# Fitting a minibinder to YceD

A protein surface that mixes hydrocarbon with charge poses a chemical problem: a partner must cover the nonpolar patches without stranding polar groups away from water. The site considered here, on the gammaproteobacterial large ribosomal RNA subunit accumulation protein YceD, was such a surface, with leucines and isoleucines, acidic side chains and exposed loop backbone.

Target sequence: MSIRLQDYIKPLNFCDRGEHLKGTIPLTGMSRLTDALCDQNGEVEIDFAFDVDASGNKTLRGHLKATLALECQRCMKAVATLIETDISLAFVDTEAAGKQLPSEYDPYILDEATVVVRELVEDELILALPIVTFHPEDECAVAVLQPREEIETPQPVEKKKPKPFGALAGLKKVKSDDE

Starting binder, 70 residues: QNFSYKEFLEKLIIIYEVIKFMDIYKYKKQKKPFLDQLEIMLKRLKRRKEYSKPILKFIKKLIKILKKSQ

This is the structural model for those sequences.
């Protein structure tokens, strides 16, 4: 049986053998993730180490890296965003067993003997997505076309009146800039 | 990320702030990613020893709000 990176694996067997899974997975198979992207092209780099720890826990420690095309919330066009994250999972068969794990592990409930690697990677990337994305100001078409209002867009982080998307409030500044 | 409970709480707070203080309807494309993030967080926090019922209840409330924002 040959195992491909987008195919399923038996994670407990991988842990028992100390398997190392390194390679790339295309984004096009990750429909939940790509719904959030401007562009479905690209790959996720993974580097997964399966093991059994000193306490007998069946674990996956891994690294994921992908450049994702996310929507800039200022101009609504794509911004290439590097997502790089580490994972530390332990495979268990019940929620109760998950609650007994050391806190360094995120429990992964095995409903079946197999896991689809693409789906596991997709979940991790979804969790790693930033909540809001912007171009750097000098690379954003909207920011370049609108004269900058020096003080009215950014709010000090110490201000107790949160103003998410402060850039939207700045659009009220000078009506003639809409031209 | 080592999947720390702290990182989940920080992301949850930011999502709440966006929902609470932004017109989420104008940012319709963000609704689906937020729902997916919240659903995954809910599943994972139920499995961890350090979760708390108030946090799980709060996540469920945000999910309900996002689903009703149509």
């Amino acid at each position: 049986m040959s195992i491909r990176l987008q195919d399923y694996i038996k994670p407990l067997n991988f842990c028992d053998r100390g398997e190392h899974l390194k390679g790339t997975i295309p984004l096009t198979g990750m429909s939940r993730l790509t719904d959030a992207l401007c562009d479905q092209n690209g790959e996720v780099e993974i580097d997964f180490a399966f093991d059994v720890d000193a306490s007998g826990n069946k674990t996956l420690r891994g690294h994921l890296k992908a450049t994702l095309a996310l929507e800039c919330q200022r101009c609504m066009k794509a911004v290439a965003t590097l997502i790089e994250t580490d994972i530390s999972l332990a495979f268990v068969d019940t929620e109760a067993a998950g609650k007994q794990l050391p806190s360094e592990y995120d429990p992964y409930i095995l409903d079946e003997a197999t896991v689809v690697v693409r789906e596991l990677v997709e979940d991790e990337l979804i969790l790693a997505l930033p909540i809001v994305t912007f171009h750097p100001e000098d690379e954003c078409a909207v920011a370049v076309l609108q004269p900058r209002e020096e003080i009215e867009t950014p709010q000090p982080v110490e201000k107790k009146k949160p103003k998410p998307f402060g850039a939207l409030a700045g659009l009220k500044k000078v009506k003639s800039d809409d031209e | 990320q080592n999947f720390s409970y702290k990182e989940f709480l920080e992301k949850l707070i930011i999502i709440y702030e966006v929902i609470k203080f932004m017109d989420i309807y104008k940012y319709k494309k963000q609704k689906k990613p937020f729902l997916d993030q919240l659903e995954i967080m809910l599943k994972r926090l139920k499995r961890r020893k350090e979760y708390s019922k108030p946090i799980l209840k709060f996540i469920k409330k945000l999910i309900k709000i996002l689903k009703k924002s149509q």

The structures and the effects of all replacements were computed, not measured. Each variant was made from the best design so far, called the incumbent, and compared with it.

## Variant 1

Leucine in place of Pro33, in the binder's second helix, was predicted to stabilize the complex. Proline had touched the target's Ala36, whereas leucine also reached Leu129 as the binder repositioned. A longer nonpolar side chain plausibly covered this patch better, and leucine also suits a helix better than proline does. The variant became the incumbent.

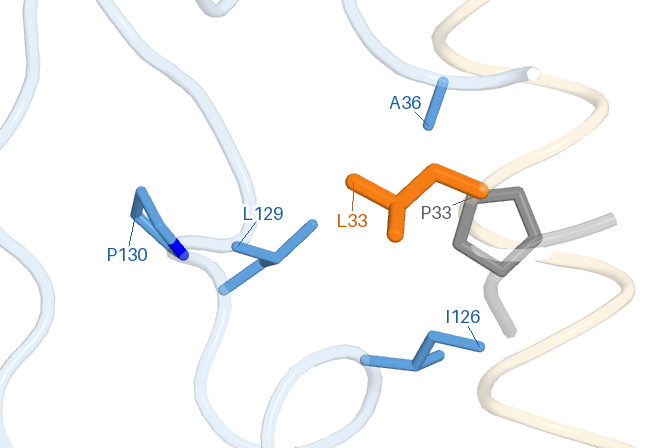
Leucine in place of binder Pro33 near target Ala36 and Leu129, with the old side chain gray, the new one orange and target residues blue. These views use one predicted model apiece and draw its polar contacts as dashes; some don't hold up in repeat predictions, and the text doesn't count them.

## Variant 2

With glutamate in place of Ile14, in the first helix, computed binding went up. Either side chain rested against the target's Ile131, and elsewhere the binder's Asn2 met target Ile87. These contacts did not clearly explain the gain. Glutamate was carried forward.

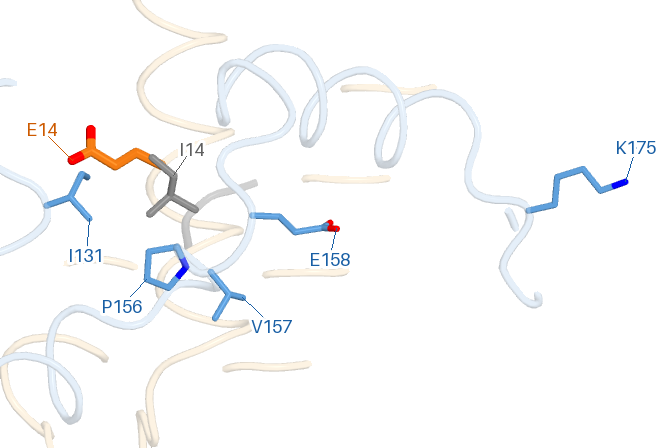
Glutamate in place of binder Ile14, with target Ile131, Glu158 and Lys175.

## Variant 3

Arginine in place of Ser4, together with glutamine in place of Glu14, was favored by the calculation. Serine, in the first helix, had made no consistent contact, but arginine formed salt bridges with the target's Asp106 and Glu124. Glutamine stayed against target Ile131. The binder moved, and its Asn2 and Phe3 left target Ile87 and Leu127, respectively. Charge pairing was an attractive explanation, although this variant could not separate the replacements. Both were kept.

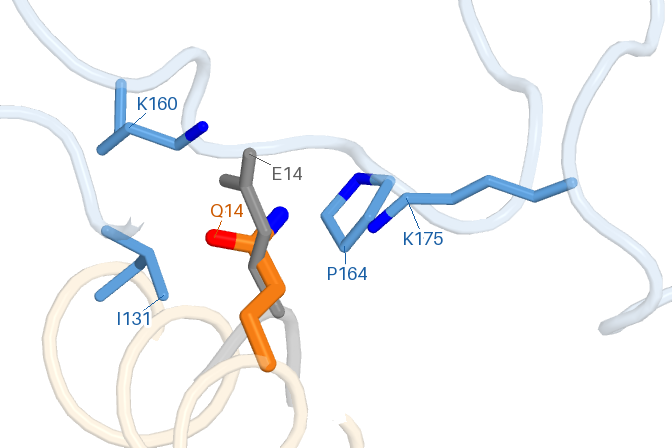
Glutamine in place of binder Glu14, with target Ile131, Lys160 and Pro164.

## Variant 4

Lysine in place of Arg47, in the second helix, left computed binding about level. Arginine had lain against the target's Pro107 and Ile109, and lysine retained only Ile109, suggesting that the proline contact mattered little. The incumbent stood.

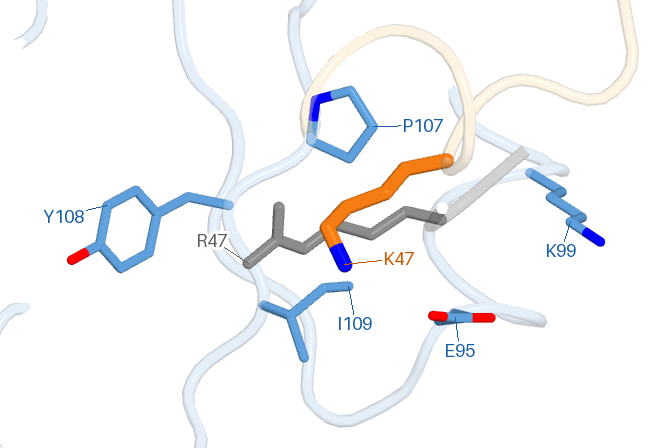
Lysine in place of binder Arg47, with target Pro107 and Ile109.

## Variant 5

Glutamate in place of Gln37, in the second helix, was predicted to destabilize the complex. Glutamine had hydrogen-bonded to the backbone of the target's Ile126 and Leu129. Glutamate lost those bonds and touched target Leu127 instead, while the binder shifted and its Lys32 lost a salt bridge to target Asp35. An amide can donate hydrogen bonds to backbone carbonyls and a carboxylate cannot, which probably accounted for the loss. Glutamine was retained.

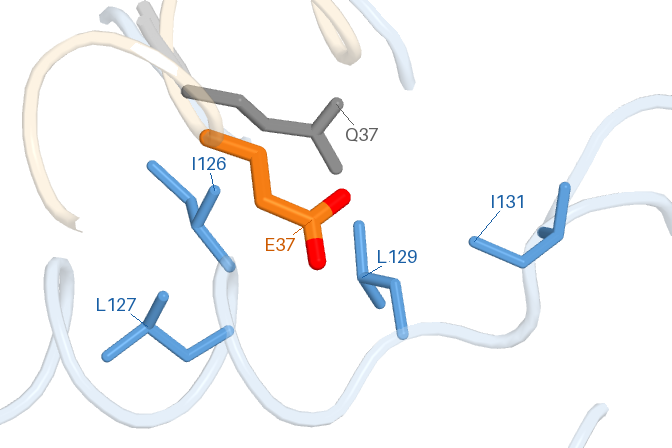
Glutamate in place of binder Gln37, with target Ile126, Leu127 and Leu129.

## Variant 6

Tyrosine in place of Lys11, in the first helix, was strongly disfavored by the calculation. Like lysine, it hydrogen-bonded to the backbone of the target's Leu127 and Leu129 and touched Ile131, so the local contacts did not explain the penalty. The binder did move, however, and its Arg4 lost the salt bridge to target Asp106. A rigid, neutral ring may have fitted less well than a flexible cation. Lysine stayed.

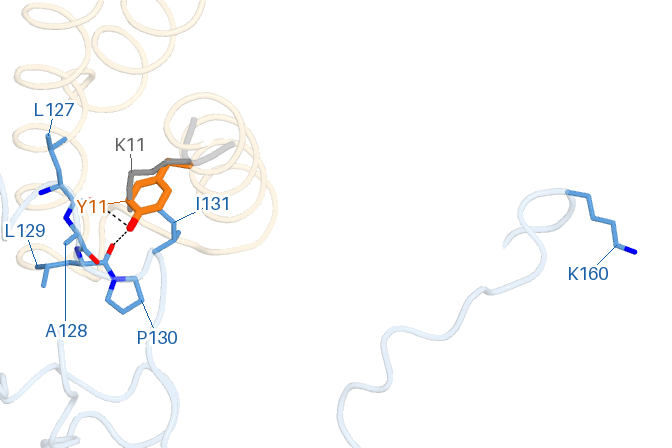
Tyrosine in place of binder Lys11, with target Leu127, Leu129 and Ile131.

## Variant 7

Computed binding went down with methionine in place of Gln1 and aspartate in place of Leu33. Neither residue at the binder's N-terminus held a steady contact. Aspartate still touched the target's Leu129 but gave up Ala36. Among other rearrangements, binder Ile15 left target Ile131 and binder Arg47 paired with target Asp111. A short, charged side chain on a nonpolar patch was the likelier cause, though it was not tested alone. Neither replacement was kept.

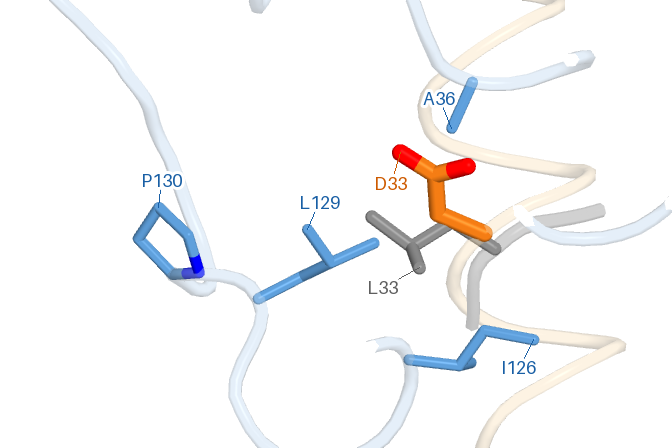
Aspartate in place of binder Leu33, with target Ala36 and Leu129.

## Variant 8

Lysine in place of Phe3, in the first helix, made little difference to the prediction. Although the binder's placement changed, neither residue engaged the target consistently at this stage. The incumbent kept its phenylalanine.

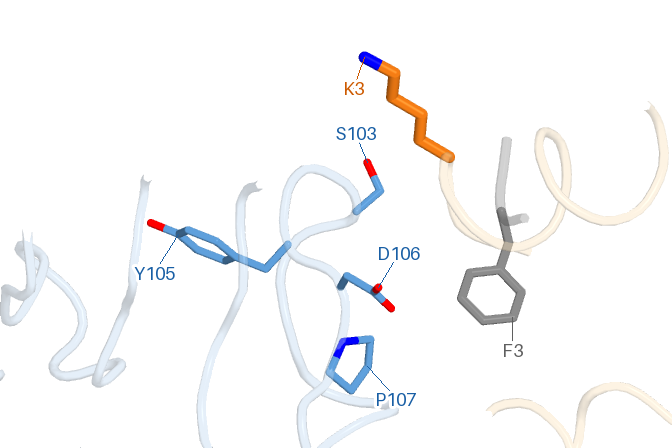
Lysine in place of binder Phe3, with target Ser103, Tyr105 and Asp106.

## Variant 9

Valine in place of Gln30, in the second helix, was neither favored nor disfavored. Glutamine had hydrogen-bonded to the target's Gln73 and the backbone of Ile131; valine, in a shifted complex, simply leaned on Gln73. Those bonds apparently contributed little net stability, perhaps because water could satisfy the same groups. Valine was not adopted.

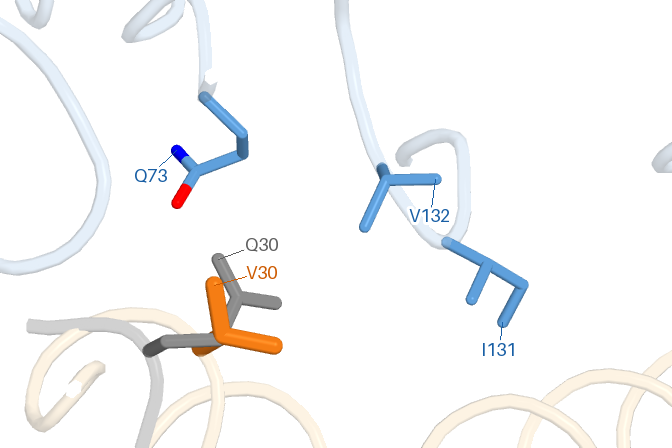
Valine in place of binder Gln30, with target Gln73 and Ile131.

## Variant 10

With arginine in place of Lys29, in the second helix, predicted stability was essentially unchanged. Lysine had hydrogen-bonded to the backbone of the target's Asp35 and Leu37. Arginine instead lay against target Ala36 and Leu37 and formed a salt bridge with Glu71, apparently an even trade. The incumbent remained.

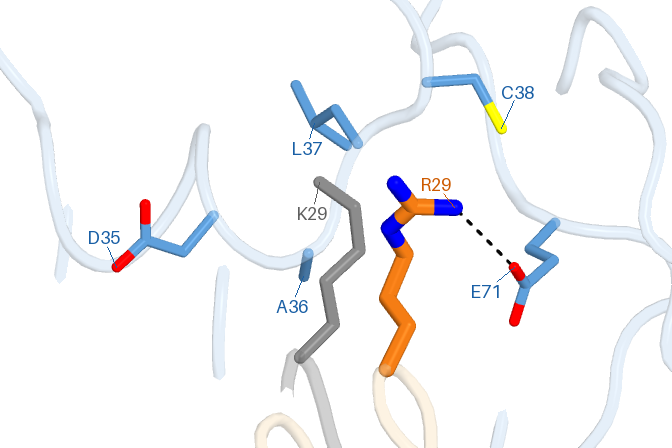
Arginine in place of binder Lys29, with target Asp35, Ala36, Leu37 and Glu71.

## Variant 11

Lysine in place of Glu10, combined with glutamate in place of Gln14, was neutral in the calculation. Binder position 10, in the first helix, had no lasting target contact with either charge, and position 14 stayed against the target's Ile131. The pair was set aside.

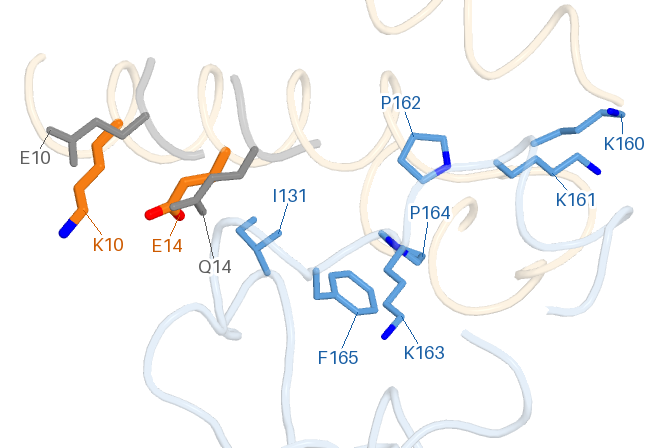
Glutamate in place of binder Gln14 and lysine in place of Glu10, with target Ile131, Lys160 and Lys163.

## Variant 12

Lysine in place of Arg44, methionine in place of Arg48 and proline in place of Lys49 were together predicted to stabilize the complex. Lys44, in the second helix, preserved the salt bridges to the target's Asp106 and Glu124 and added contact with Leu127. In the following loop, Met48 gave up arginine's hydrogen bond to the backbone of target Tyr105 and only grazed the surface, while Pro49 took over the contact with target Lys99.

As the binder resettled, its Asn2 and Phe3 hydrogen-bonded to the backbone of target Tyr105 and Ser103, respectively, and its Lys11 lost the bond to target Leu129. The gain may have come from this overall fit and could not be assigned to any one replacement. All three entered the incumbent.

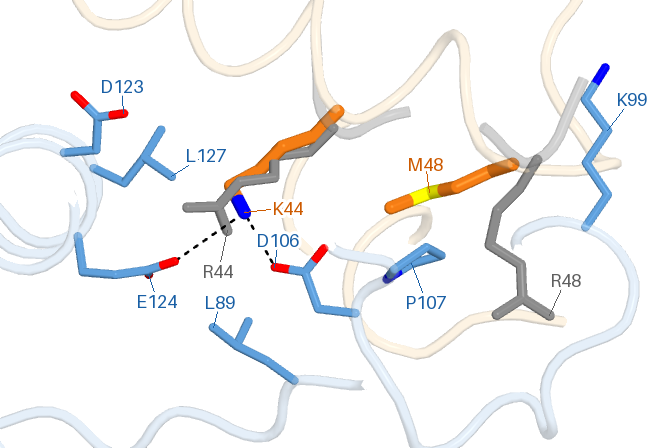
Lysine in place of binder Arg44 and methionine in place of Arg48, with target Asp106, Pro107, Glu124 and Leu127.

## Variant 13

Leucine in place of each of Phe34, Lys44 and Pro49 lowered computed binding. Leu34, in the second helix, still met the target's Ile131, and Leu49 still met Lys99. Leu44, however, could not pair with target Asp106 and Glu124 and merely brushed Leu127. The binder shifted, and its Phe3 lost its hold on target Ser103, Tyr105 and Asp106. Removing a cation from the acidic patch was a plausible cause, but the other replacements may have contributed. All were discarded.

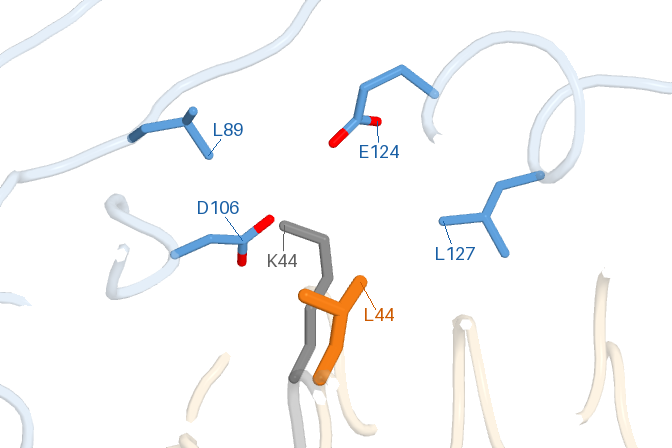
Leucine in place of binder Lys44, with target Asp106, Glu124 and Leu127.

## Variant 14

Glutamate in place of Gln14, with tyrosine in place of Phe34, had no clear effect on predicted stability. Both positions still touched the target's Ile131, and tyrosine added a hydrogen bond to its backbone. Binder Lys11 lost contact with that same isoleucine, possibly offsetting the new bond. The incumbent was unchanged.

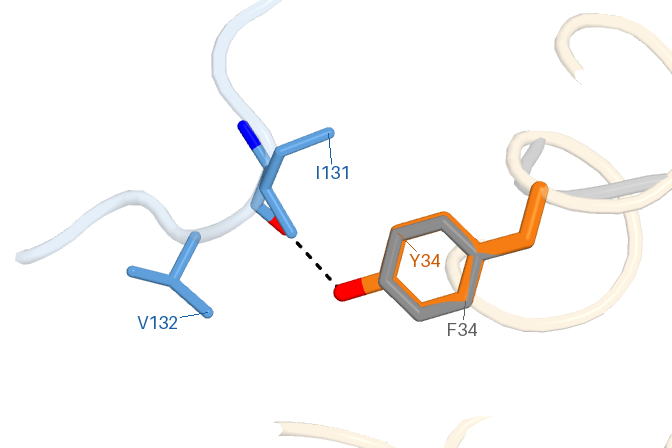
Tyrosine in place of binder Phe34, with target Ile131 and Val132 and the old binder superimposed on the new pose.

## Variant 15

Glutamate in place of Gln14, by itself, left computed binding much as it was. Contact with the target's Ile131 persisted, and binder Ile13 and Phe58 gained contact with target Phe165. This indifference between amide and acid suggested that Arg4 had supplied the gain in variant 3, although the background had since changed. Glutamine stayed.

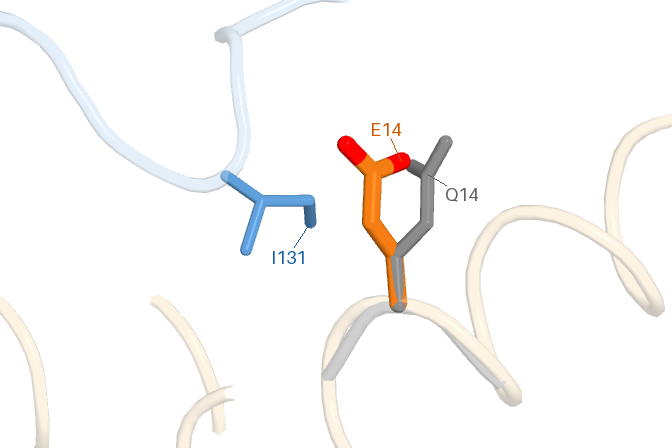
Glutamate in place of binder Gln14, with target Ile131 and the old binder superimposed on the new pose.

## Variant 16

The calculation showed no preference for arginine in place of Gln30. Arginine kept the hydrogen bonds to the target's Gln73 and Ile131 and added others to Thr133 and the backbone of Pro130, while binder Lys32 lost its salt bridge to target Asp35. As with valine, changing the hydrogen bonding here seemed to matter little. The incumbent was retained.

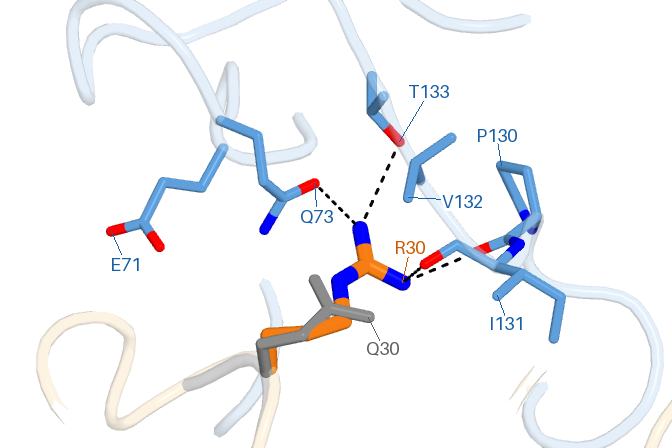
Arginine in place of binder Gln30, with target Gln73, Pro130, Ile131 and Thr133.

## What the site asks of a binder

The best design was variant 12, which differed from the start by Arg4, Gln14, Leu33, Lys44, Met48 and Pro49. Its interface was modelled with confidence, and its computed binding was far better than the starting binder's.

Final sequence: QNFRYKEFLEKLIQIYEVIKFMDIYKYKKQKKLFLDQLEIMLKKLKRMPEYSKPILKFIKKLIKILKKSQ

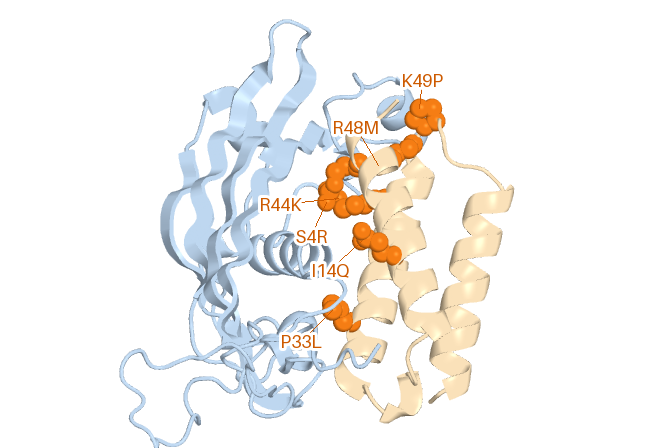
The final complex, with the target pale blue, the binder pale orange and side chains that differ from the start as orange spheres.

The predictions favored a binder that served each part of the site with matching chemistry. The target's acidic Asp106 and Glu124 were best met by long cations at binder positions 4 and 44. Its backbone from Ile126 to Leu129 suited a flexible lysine at binder position 11 and a glutamine donor at 37. Its nonpolar surface suited leucine at binder position 33, over target Ala36 and Leu129, while binder Ile15, Val18 and Phe34 covered target Ile131. At binder position 14, glutamate was preferred to isoleucine, and glutamine served about as well as glutamate. Binder positions 3, 10, 29, 30 and 47 tolerated the replacements tried, and extra hydrogen bonds alone brought no predicted gain.

The calculation argued most strongly against tyrosine at binder position 11, and also against an acid at 37. With less certainty, because other replacements accompanied them, it argued against an acid at 33 and against losing the positive charge at 44.